# Editing a helical minibinder against a cyclophilin-like bacterial domain

A binder at this site had to cover aromatic and aliphatic side chains while also accommodating the charged groups and exposed loop backbone around them. The target was a bacterial cyclophilin TM1367-like domain-containing protein, and the binder was a 67-residue miniprotein that met it with two helices. Every structure here was modelled, and every verdict on binding was a prediction drawn from the modelled interface, not a measurement.

Target sequence: MSAIRIFWPSGQVTITLRDTISAKALLAARPIQSTANIWGDEVYCQVPFTVAPEADASTVVDKGAVCFWLEGNALALLFGPTPISSSNECRLISAANILGHIDGNPELLRSINQHNPIRIEPV

Starting binder: RRELTEEEEEELREKLERLFREFLEQLREYRKRNPDISAEEIEEIFSLFQNFLKVIVESFEDKNLNQ

Predicted complex (target, then binder):
Amino acid sequence: MSAIRIFWPSGQVTITLRDTISAKALLAARPIQSTANIWGDEVYCQVPFTVAPEADASTVVDKGAVCFWLEGNALALLFGPTPISSSNECRLISAANILGHIDGNPELLRSINQHNPIRIEPV
Amino acid sequence: RRELTEEEEEELREKLERLFREFLEQLREYRKRNPDISAEEIEEIFSLFQNFLKVIVESFEDKNLNQ
């Protein structure tokens, strides 16, 4: 199992990666500098790679999921409902490949603000 | 610097229109579940949705203009 770290001004989190094409692309692209965007309890940031949809691409994911948002070429971290969620579901605006999960407490992502610098680095 | 072709522009327009329709439908359902939501909160949701559209346009252009 591979891992990465994501840093923002007020914190950091470690991500455990699946063995998927999206996860491999993310590993190959490190280090990444990007900028945070907020969508309810979702943080996303553009990344410098593109991958095709994978068989289990979805718009609703589990809390703590780390995804590649296909239409935006962005890493997306889901930790609760978004403005378009029906209940407590973690719902993206459109389909994403699920590439990993946040280690520890996903609520730490709540400290990320719109426009925060995001760094994605090896463990 | 090249411009998007007519076909690429239409593809982008259709994508954005679909997402906007889906967003409005979901926002309508959200407002039914949250009838006390303020006008300011609704405006913020629209602003955040506009960020999505900007990212989609930028991603689309990166895929098609930088190849």
């Amino acid at each position: 199992m591979s891992a990465i770290r994501i840093f923002w001004p007020s914190g950091q989190v470690t991500i455990t990666l699946r063995d998927t094409i999206s996860a491999k692309a993310l590993l190959a692209a490190r280090p990444i500098q990007s900028t945070a965007n907020i969508w309810g309890d979702e943080v996303y940031c553009q990344v410098p790679f593109t991958v095709a949809p994978e068989a289990d691409a979805s718009t609703v994911v589990d809390k703590g999921a780390v995804c590649f948002w296909l239409e935006g070429n962005a890493l997306a971290l889901l930790f609760g409902p978004t403005p378009i969620s029906s209940s407590n579901e973690c719902r993206l605006i459109s389909a994403a490949n699920i590439l990993g999960h946040i280690d520890g407490n996903p609520e730490l992502l709540r400290s990320i603000n719109q426009h925060n610098p995001i760094r994605i680095e090896p463990v | 610097r090249r411009e998007l072709t007519e076909e690429e522009e239409e593809e982008l327009r259709e994508k954005l229109e679909r997402l906007f329709r889906e967003f409005l439908e979901q926002l309508r359902e959200y407002r039914k579940r949250n009838p006390d939501i303020s006008a300011e909160e609704i405006e913020e949701i629209f602003s955040l949705f506009q960020n999505f559209l900007k990212v989609i346009v930028e991603s689309f252009e990166d895929k098609n203009l930088n190849q």

Each variant was made from, and compared with, the best design up to that point, called the template. Edited residues always belonged to the binder, and their contact partners to the target.

## 1. R33K and L48E

Binder Arg33, in helix 1, hydrogen-bonded to the backbone of target Ser85 and lay against Ser86, while Leu48, in helix 2, rested on target Trp39. Predicted affinity was essentially unchanged, and the starting design remained the template. Lys33 bonded to the Ser86 backbone. Glu48 touched Ile38 and Trp39 and bonded to the Gly40 backbone, which may have offset the cost of placing a charge beside nonpolar groups.

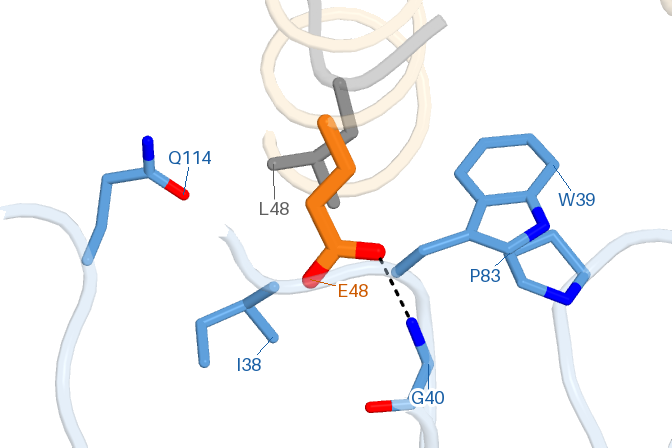
L48E beside target Ile38, Trp39 and Gly40, with the old side chain gray, the new one orange and target residues blue. Dashes in these pictures mark polar contacts in a single prediction; the text counts only contacts that most of the models share.

## 2. K15R and N51H

Binder Lys15 leaned on target Glu71 and formed a salt bridge with it, whereas Asn51 only grazed Asn37, Tyr44 and Gln114. The calculation disfavored the pair. No reliable bound arrangement emerged, so the cause remained unclear.

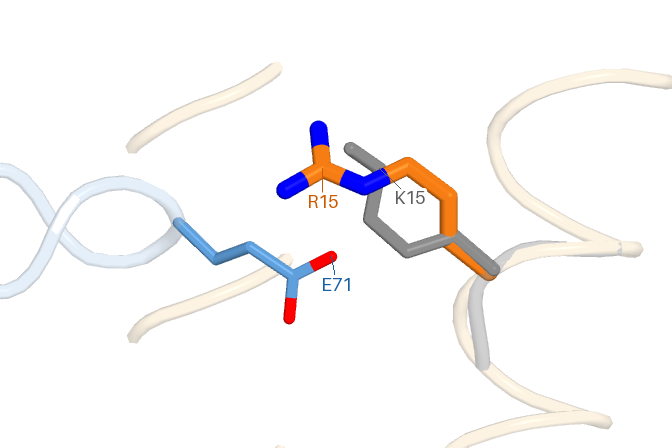
K15R near target Glu71, with the variant laid onto the earlier design's pose.

## 3. F52H and I56A

In helix 2, Phe52 sat among target Trp39, Tyr44, Trp69 and Ile93, and Ile56 touched Trp69 and Glu71. Predicted affinity was much higher, and this variant became the template. His52 kept the same neighbours, with its backbone now bonded to Tyr44, while Ala56 scarcely reached Glu71 and Gly72. In helix 1, Leu19 gained contact with Trp69, Gln26 a hydrogen bond to Arg91, and Lys15 one to the Glu71 backbone. Smaller side chains may have let both helices settle better, though neither edit was tested alone.

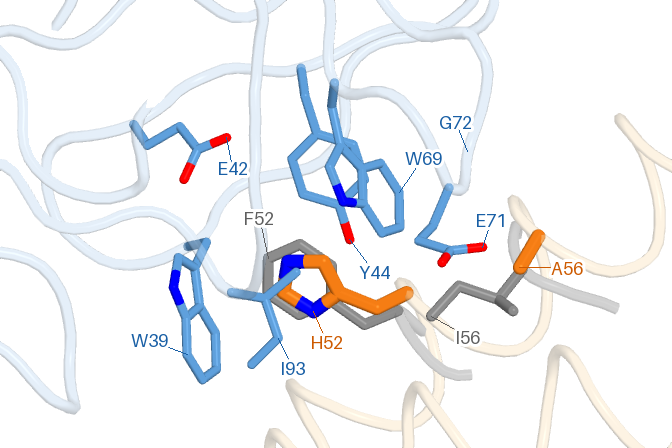
F52H and I56A among target Trp39, Tyr44, Trp69, Glu71 and Ile93.

## 4. F23T and S59Q

Binder Phe23 rested on target Ile93, and Ser59 touched Gln46 and Asn73 while bonding to the Gly72 backbone. The result was a large predicted loss. The variant could not be placed with confidence. Threonine may have covered Ile93 poorly, or glutamine may have been too long for serine's niche.

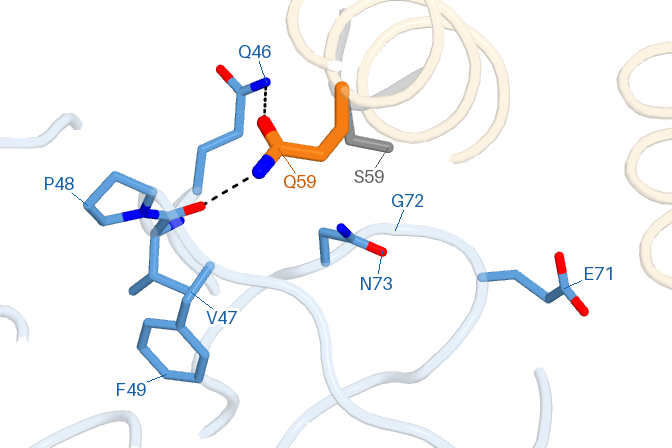
S59Q near target Gln46, Gly72 and Asn73.

## 5. R33H and E58Q

Binder Arg33 now hydrogen-bonded to target Ser86 and the Ile84 backbone, and Glu58 brushed Gln46. The edits were predicted to be harmless but offered no gain, and were not kept. His33 hardly reached Ser86, while Gln58 settled against Gln46. Either the changes cancelled or neither mattered much.

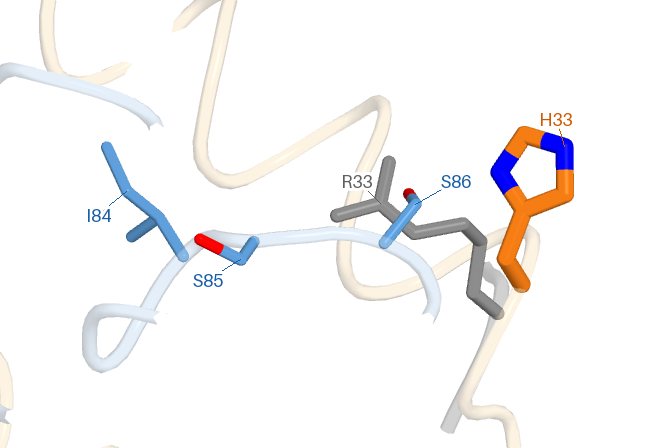
R33H beside target Ile84, Ser85 and Ser86.

## 6. R33K

This edit replaced binder Arg33 alone, with its bonds to target Ser86 and the Ile84 backbone. It was predicted to be helpful and entered the template. Lys33 retained only a hydrogen bond to Ser86, so the contacts did not explain the gain, although a slimmer cation may have suited this loop.

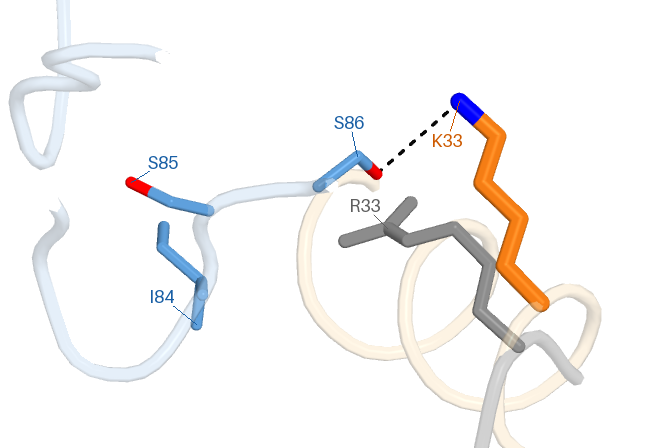
R33K at the target loop from Ile84 to Ser86.

## 7. L19M and I45F

Leu19, in helix 1, lay against target Trp69 and Ile93, while Ile45, in helix 2, skimmed Trp39, Pro83 and Ile84. Predicted affinity was much lower. No dependable model of the complex resulted. Both edits preserved nonpolar character, which suggested a problem of shape or bulk.

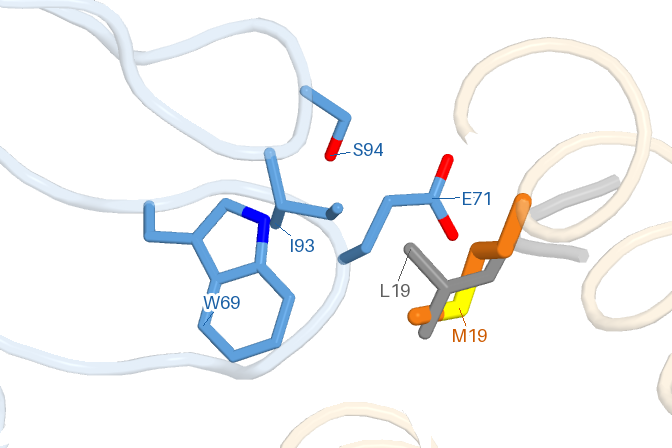
L19M near target Trp69 and Ile93.

## 8. D62E

Binder Asp62, late in helix 2, hydrogen-bonded to target Gln46. The calculation was indifferent to the longer acid, and the template stood. Glu62 made only glancing contact with Gln46, suggesting that the bond contributed little.

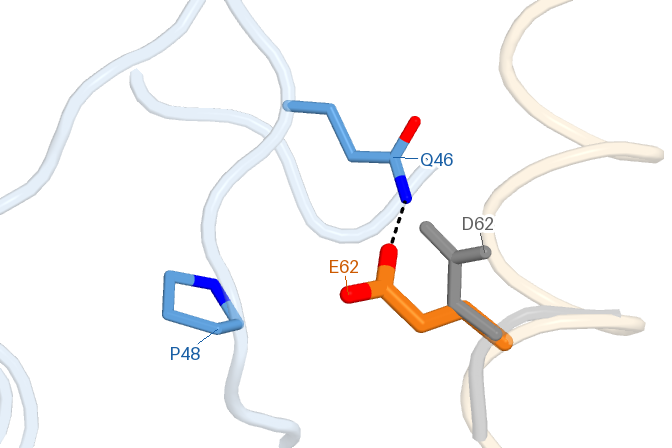
D62E beside target Gln46 and Pro48.

## 9. Q26E and F49M

Binder Gln26 lay against target Ile84 and Arg91 and hydrogen-bonded to Arg91 and the backbones of Leu92 and Ile93. Binder Phe49 covered Ile93. The pair was strongly disfavored by the calculation. Met49 still touched Ile93, and Glu26 formed a salt bridge with Arg91 but lost the backbone bonds. An amide can both donate and accept hydrogen bonds, whereas a carboxylate only accepts, which may explain the loss, although F49M could have contributed.

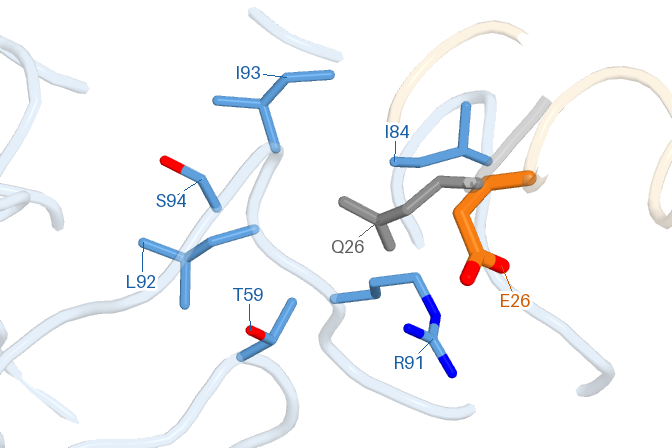
Q26E among target Ile84, Arg91, Leu92 and Ile93.

## 10. L19F and Q26S

Binder Leu19 touched target Trp69 and Ile93, and Gln26 bonded to the loop from Arg91 to Ile93. Together the edits were predicted to be very harmful. Phe19 extended its contacts to Glu71 and Ser94, but Ser26 touched only Ile84, and binder His52 lost its backbone bond to Tyr44. Serine was probably too short to reach glutamine's partners, and the added ring may have shifted the helices.

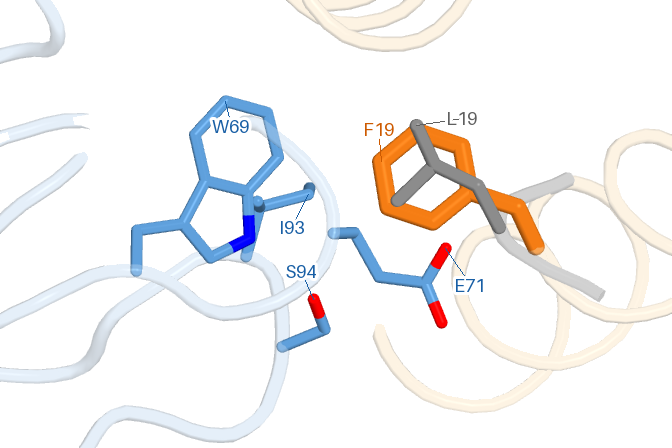
L19F against target Trp69, Glu71, Ile93 and Ser94.

## 11. K33N and H52M

Binder Lys33 bonded to target Ser86, and His52 occupied the cluster of Trp39, Tyr44, Trp69 and Ile93. Predicted affinity was lower. Asn33 had no lasting contact, and Met52 kept the cluster but not the backbone bond to Tyr44. Either missing bond could have mattered.

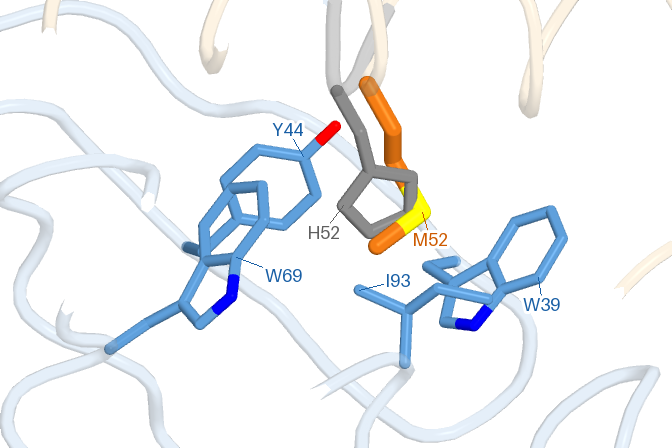
H52M among target Trp39, Tyr44, Trp69 and Ile93.

## 12. L48E

Binder Leu48, resting on target Trp39, was changed by itself. A large predicted loss followed. Glu48 still touched Trp39 and even hydrogen-bonded to it, but binder Val55 left Gly72, and His52 no longer bonded to Tyr44 through its backbone. Stripping water from a carboxylate probably cost more than the new bonding returned. Variant 1 may have tolerated the edit because Glu48 reached the Gly40 backbone there, or because R33K compensated.

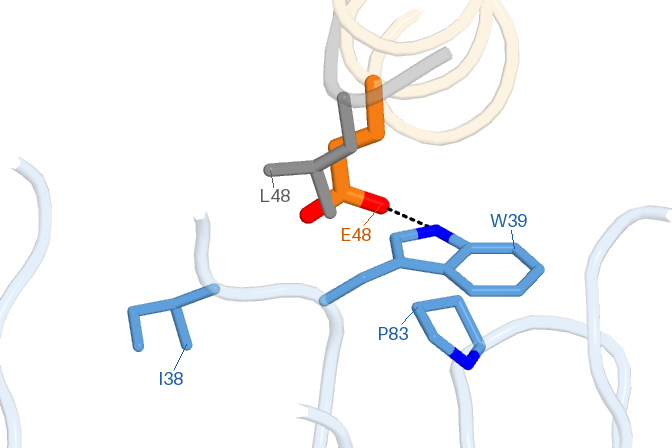
L48E near target Ile38, Trp39 and Pro83.

## 13. H52F and V55M

Binder His52 sat in the aromatic cluster, and Val55, a turn further along, touched target Tyr44, Trp69 and Gly72. The calculation strongly disfavored this variant. Phe52 lacked the backbone bond to Tyr44, Met55 reached Gln46, and binder Gln26 lost its bonds to the Leu92 and Ile93 backbones. Extra bulk on helix 2 may have unseated helix 1.

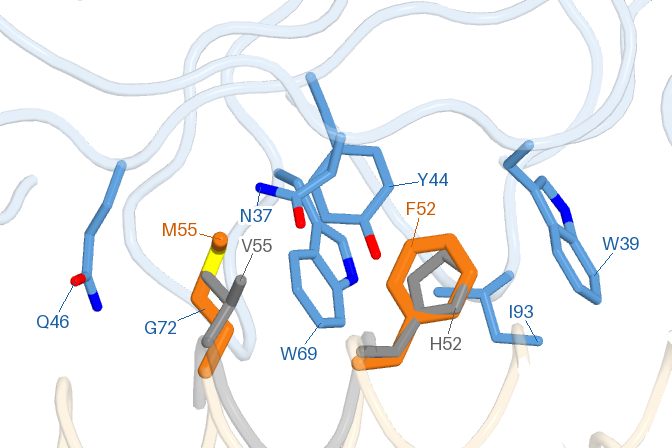
H52F and V55M among target Trp39, Tyr44, Gln46, Trp69 and Gly72.

## 14. H52E and E58Y

Binder His52 contacted target Trp39, Tyr44, Trp69 and Ile93, while Glu58 hardly met Gln46. Predicted affinity fell sharply. The binding geometry was too uncertain to interpret, but burying an acid among aromatic rings was a plausible cause.

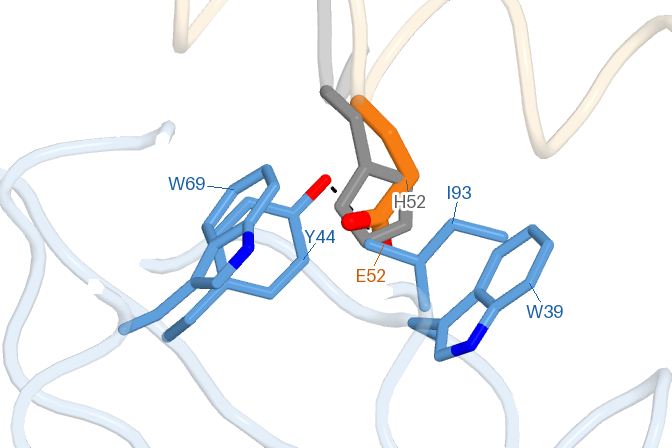
H52E with target Trp39, Tyr44, Trp69 and Ile93.

## 15. R28A and D62S

Binder Arg28, in helix 1, had no persistent target contact, and Asp62 bonded to target Gln46. The combination was predicted to be harmful. Ala28 also stayed clear of the target, Ser62 only grazed Gln46, and binder Gln26 lost its bond to Leu92. Since variant 8 had shed the Gln46 bond without penalty, an indirect effect of either edit seemed more likely.

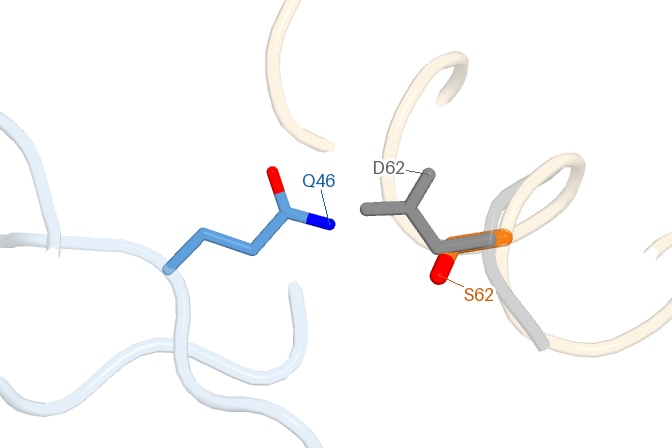
D62S beside target Gln46.

## 16. K15L

Binder Lys15 held target Glu71 through a salt bridge and a hydrogen bond to its backbone. Predicted affinity stayed about level, and the edit was not carried forward. Leu15 simply rested against Glu71, so nonpolar contact apparently could stand in for those polar links.

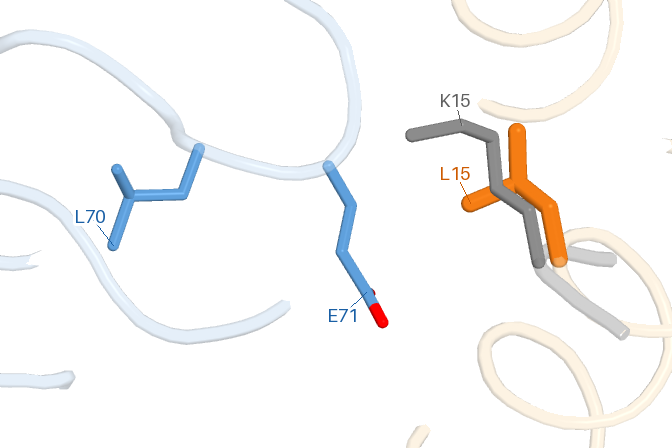
K15L beside target Leu70 and Glu71.

## 17. E22K and E41R

Glu22, in helix 1, lay close to the like charge of target Glu71, and Glu41, in helix 2, had no regular partner on the target. The calculation favored the pair, and both edits joined the template. Lys22 lay against Glu71 and took over the salt bridging from binder Lys15 and Arg18, while Arg41 merely brushed Pro83. Turning repulsion into attraction was the likeliest reason, though E22K was not isolated.

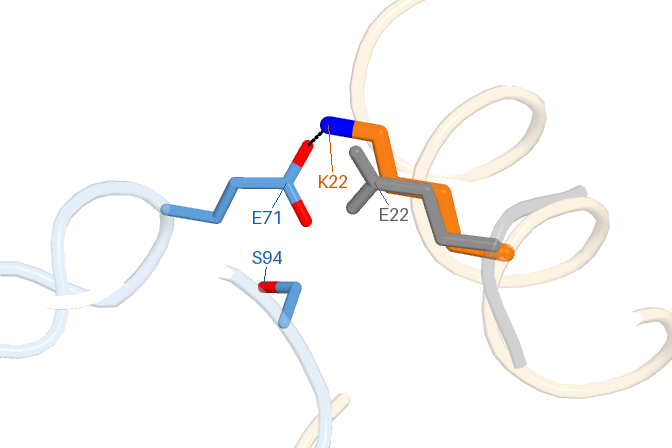
E22K near target Glu71 and Ser94.

## 18. L48E

In the updated template, binder Leu48 still covered target Trp39. With glutamate there, predicted affinity was much lower. Glu48 touched Trp39 without any hydrogen bond to the target, and binder Gln26 lost its bond to Leu92. As in variant 12, a poorly compensated charge beside the indole ring was the probable cost.

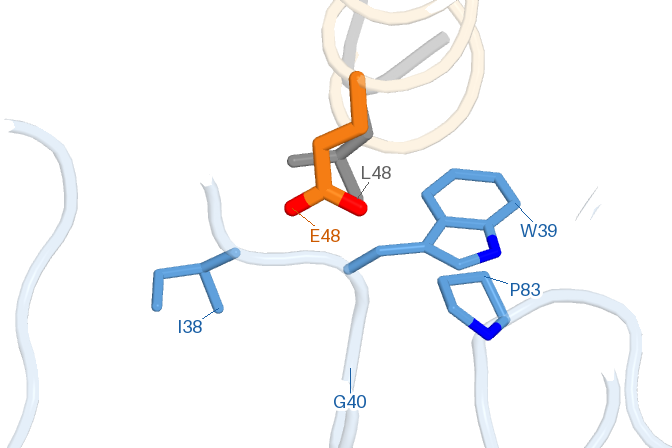
L48E with target Ile38, Trp39, Gly40 and Pro83.

## 19. F20R and L48E

Binder Phe20, in helix 1, made no sustained target contact, and Leu48 lay on target Trp39. The pair brought a large predicted loss. Arg20 found no target partner, Glu48 remained on Trp39, and binder Lys22 lost its salt bridge with Glu71. L48E alone had already caused a large loss, so the effect of F20R could not be separated.

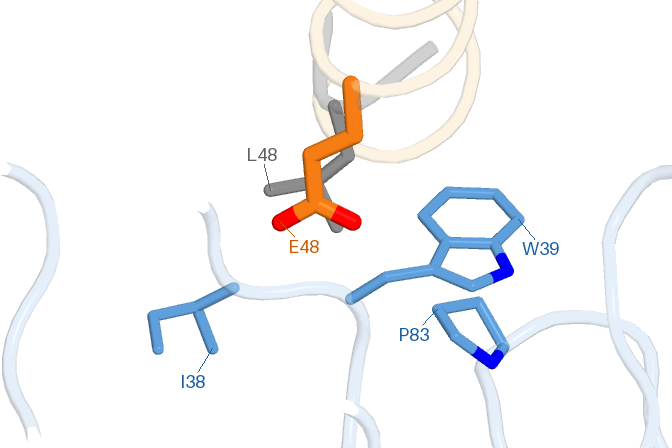
L48E beside target Ile38, Trp39 and Pro83.

## The final design

Variant 17 was the best overall. It carried E22K, R33K, E41R, F52H and I56A, its interface was modelled with confidence, and its predicted affinity was much higher than that of the starting design.

Final binder: RRELTEEEEEELREKLERLFRKFLEQLREYRKKNPDISAERIEEIFSLFQNHLKVAVESFEDKNLNQ

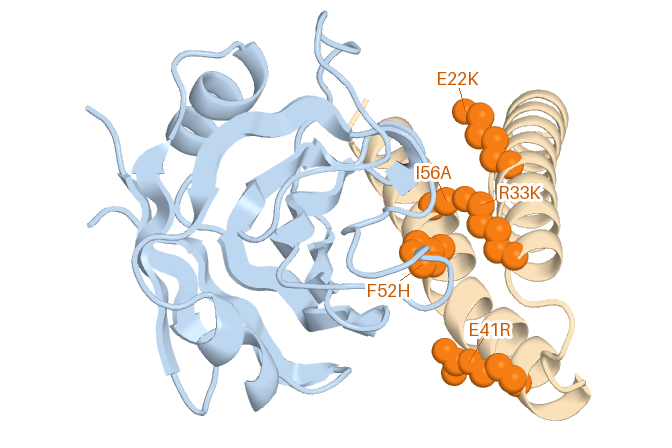
The final complex, with the target pale blue, the binder pale orange and side chains that differ from the start as orange spheres.

## What the predictions favored

The predictions favored compact side chains on helix 2 against the target's aromatic cluster: His52 together with Ala56, alongside Val55. Around them, the best binder kept nonpolar cover, with Leu48 on target Trp39 and with Leu19, Phe23 and Phe49 on target Ile93. Of these nonpolar positions, only 48 was tested alone.

At the polar rim, the favored binder had a glutamine amide at 26 for the target loop from Arg91 to Ile93, a small serine at 59 for target Gly72 and Asn73, lysine at 33 for target Ser86, and lysine at 22 opposite target Glu71. Binder positions 15 and 62 tolerated leucine and glutamate, respectively.

The clearest thing to avoid was glutamate at 48 once His52 and Ala56 were in place. Paired edits also argued, less directly, against an acid at 52, added bulk at 52 and 55, and any replacement for Gln26 that gave up its hydrogen bonds to the target backbone.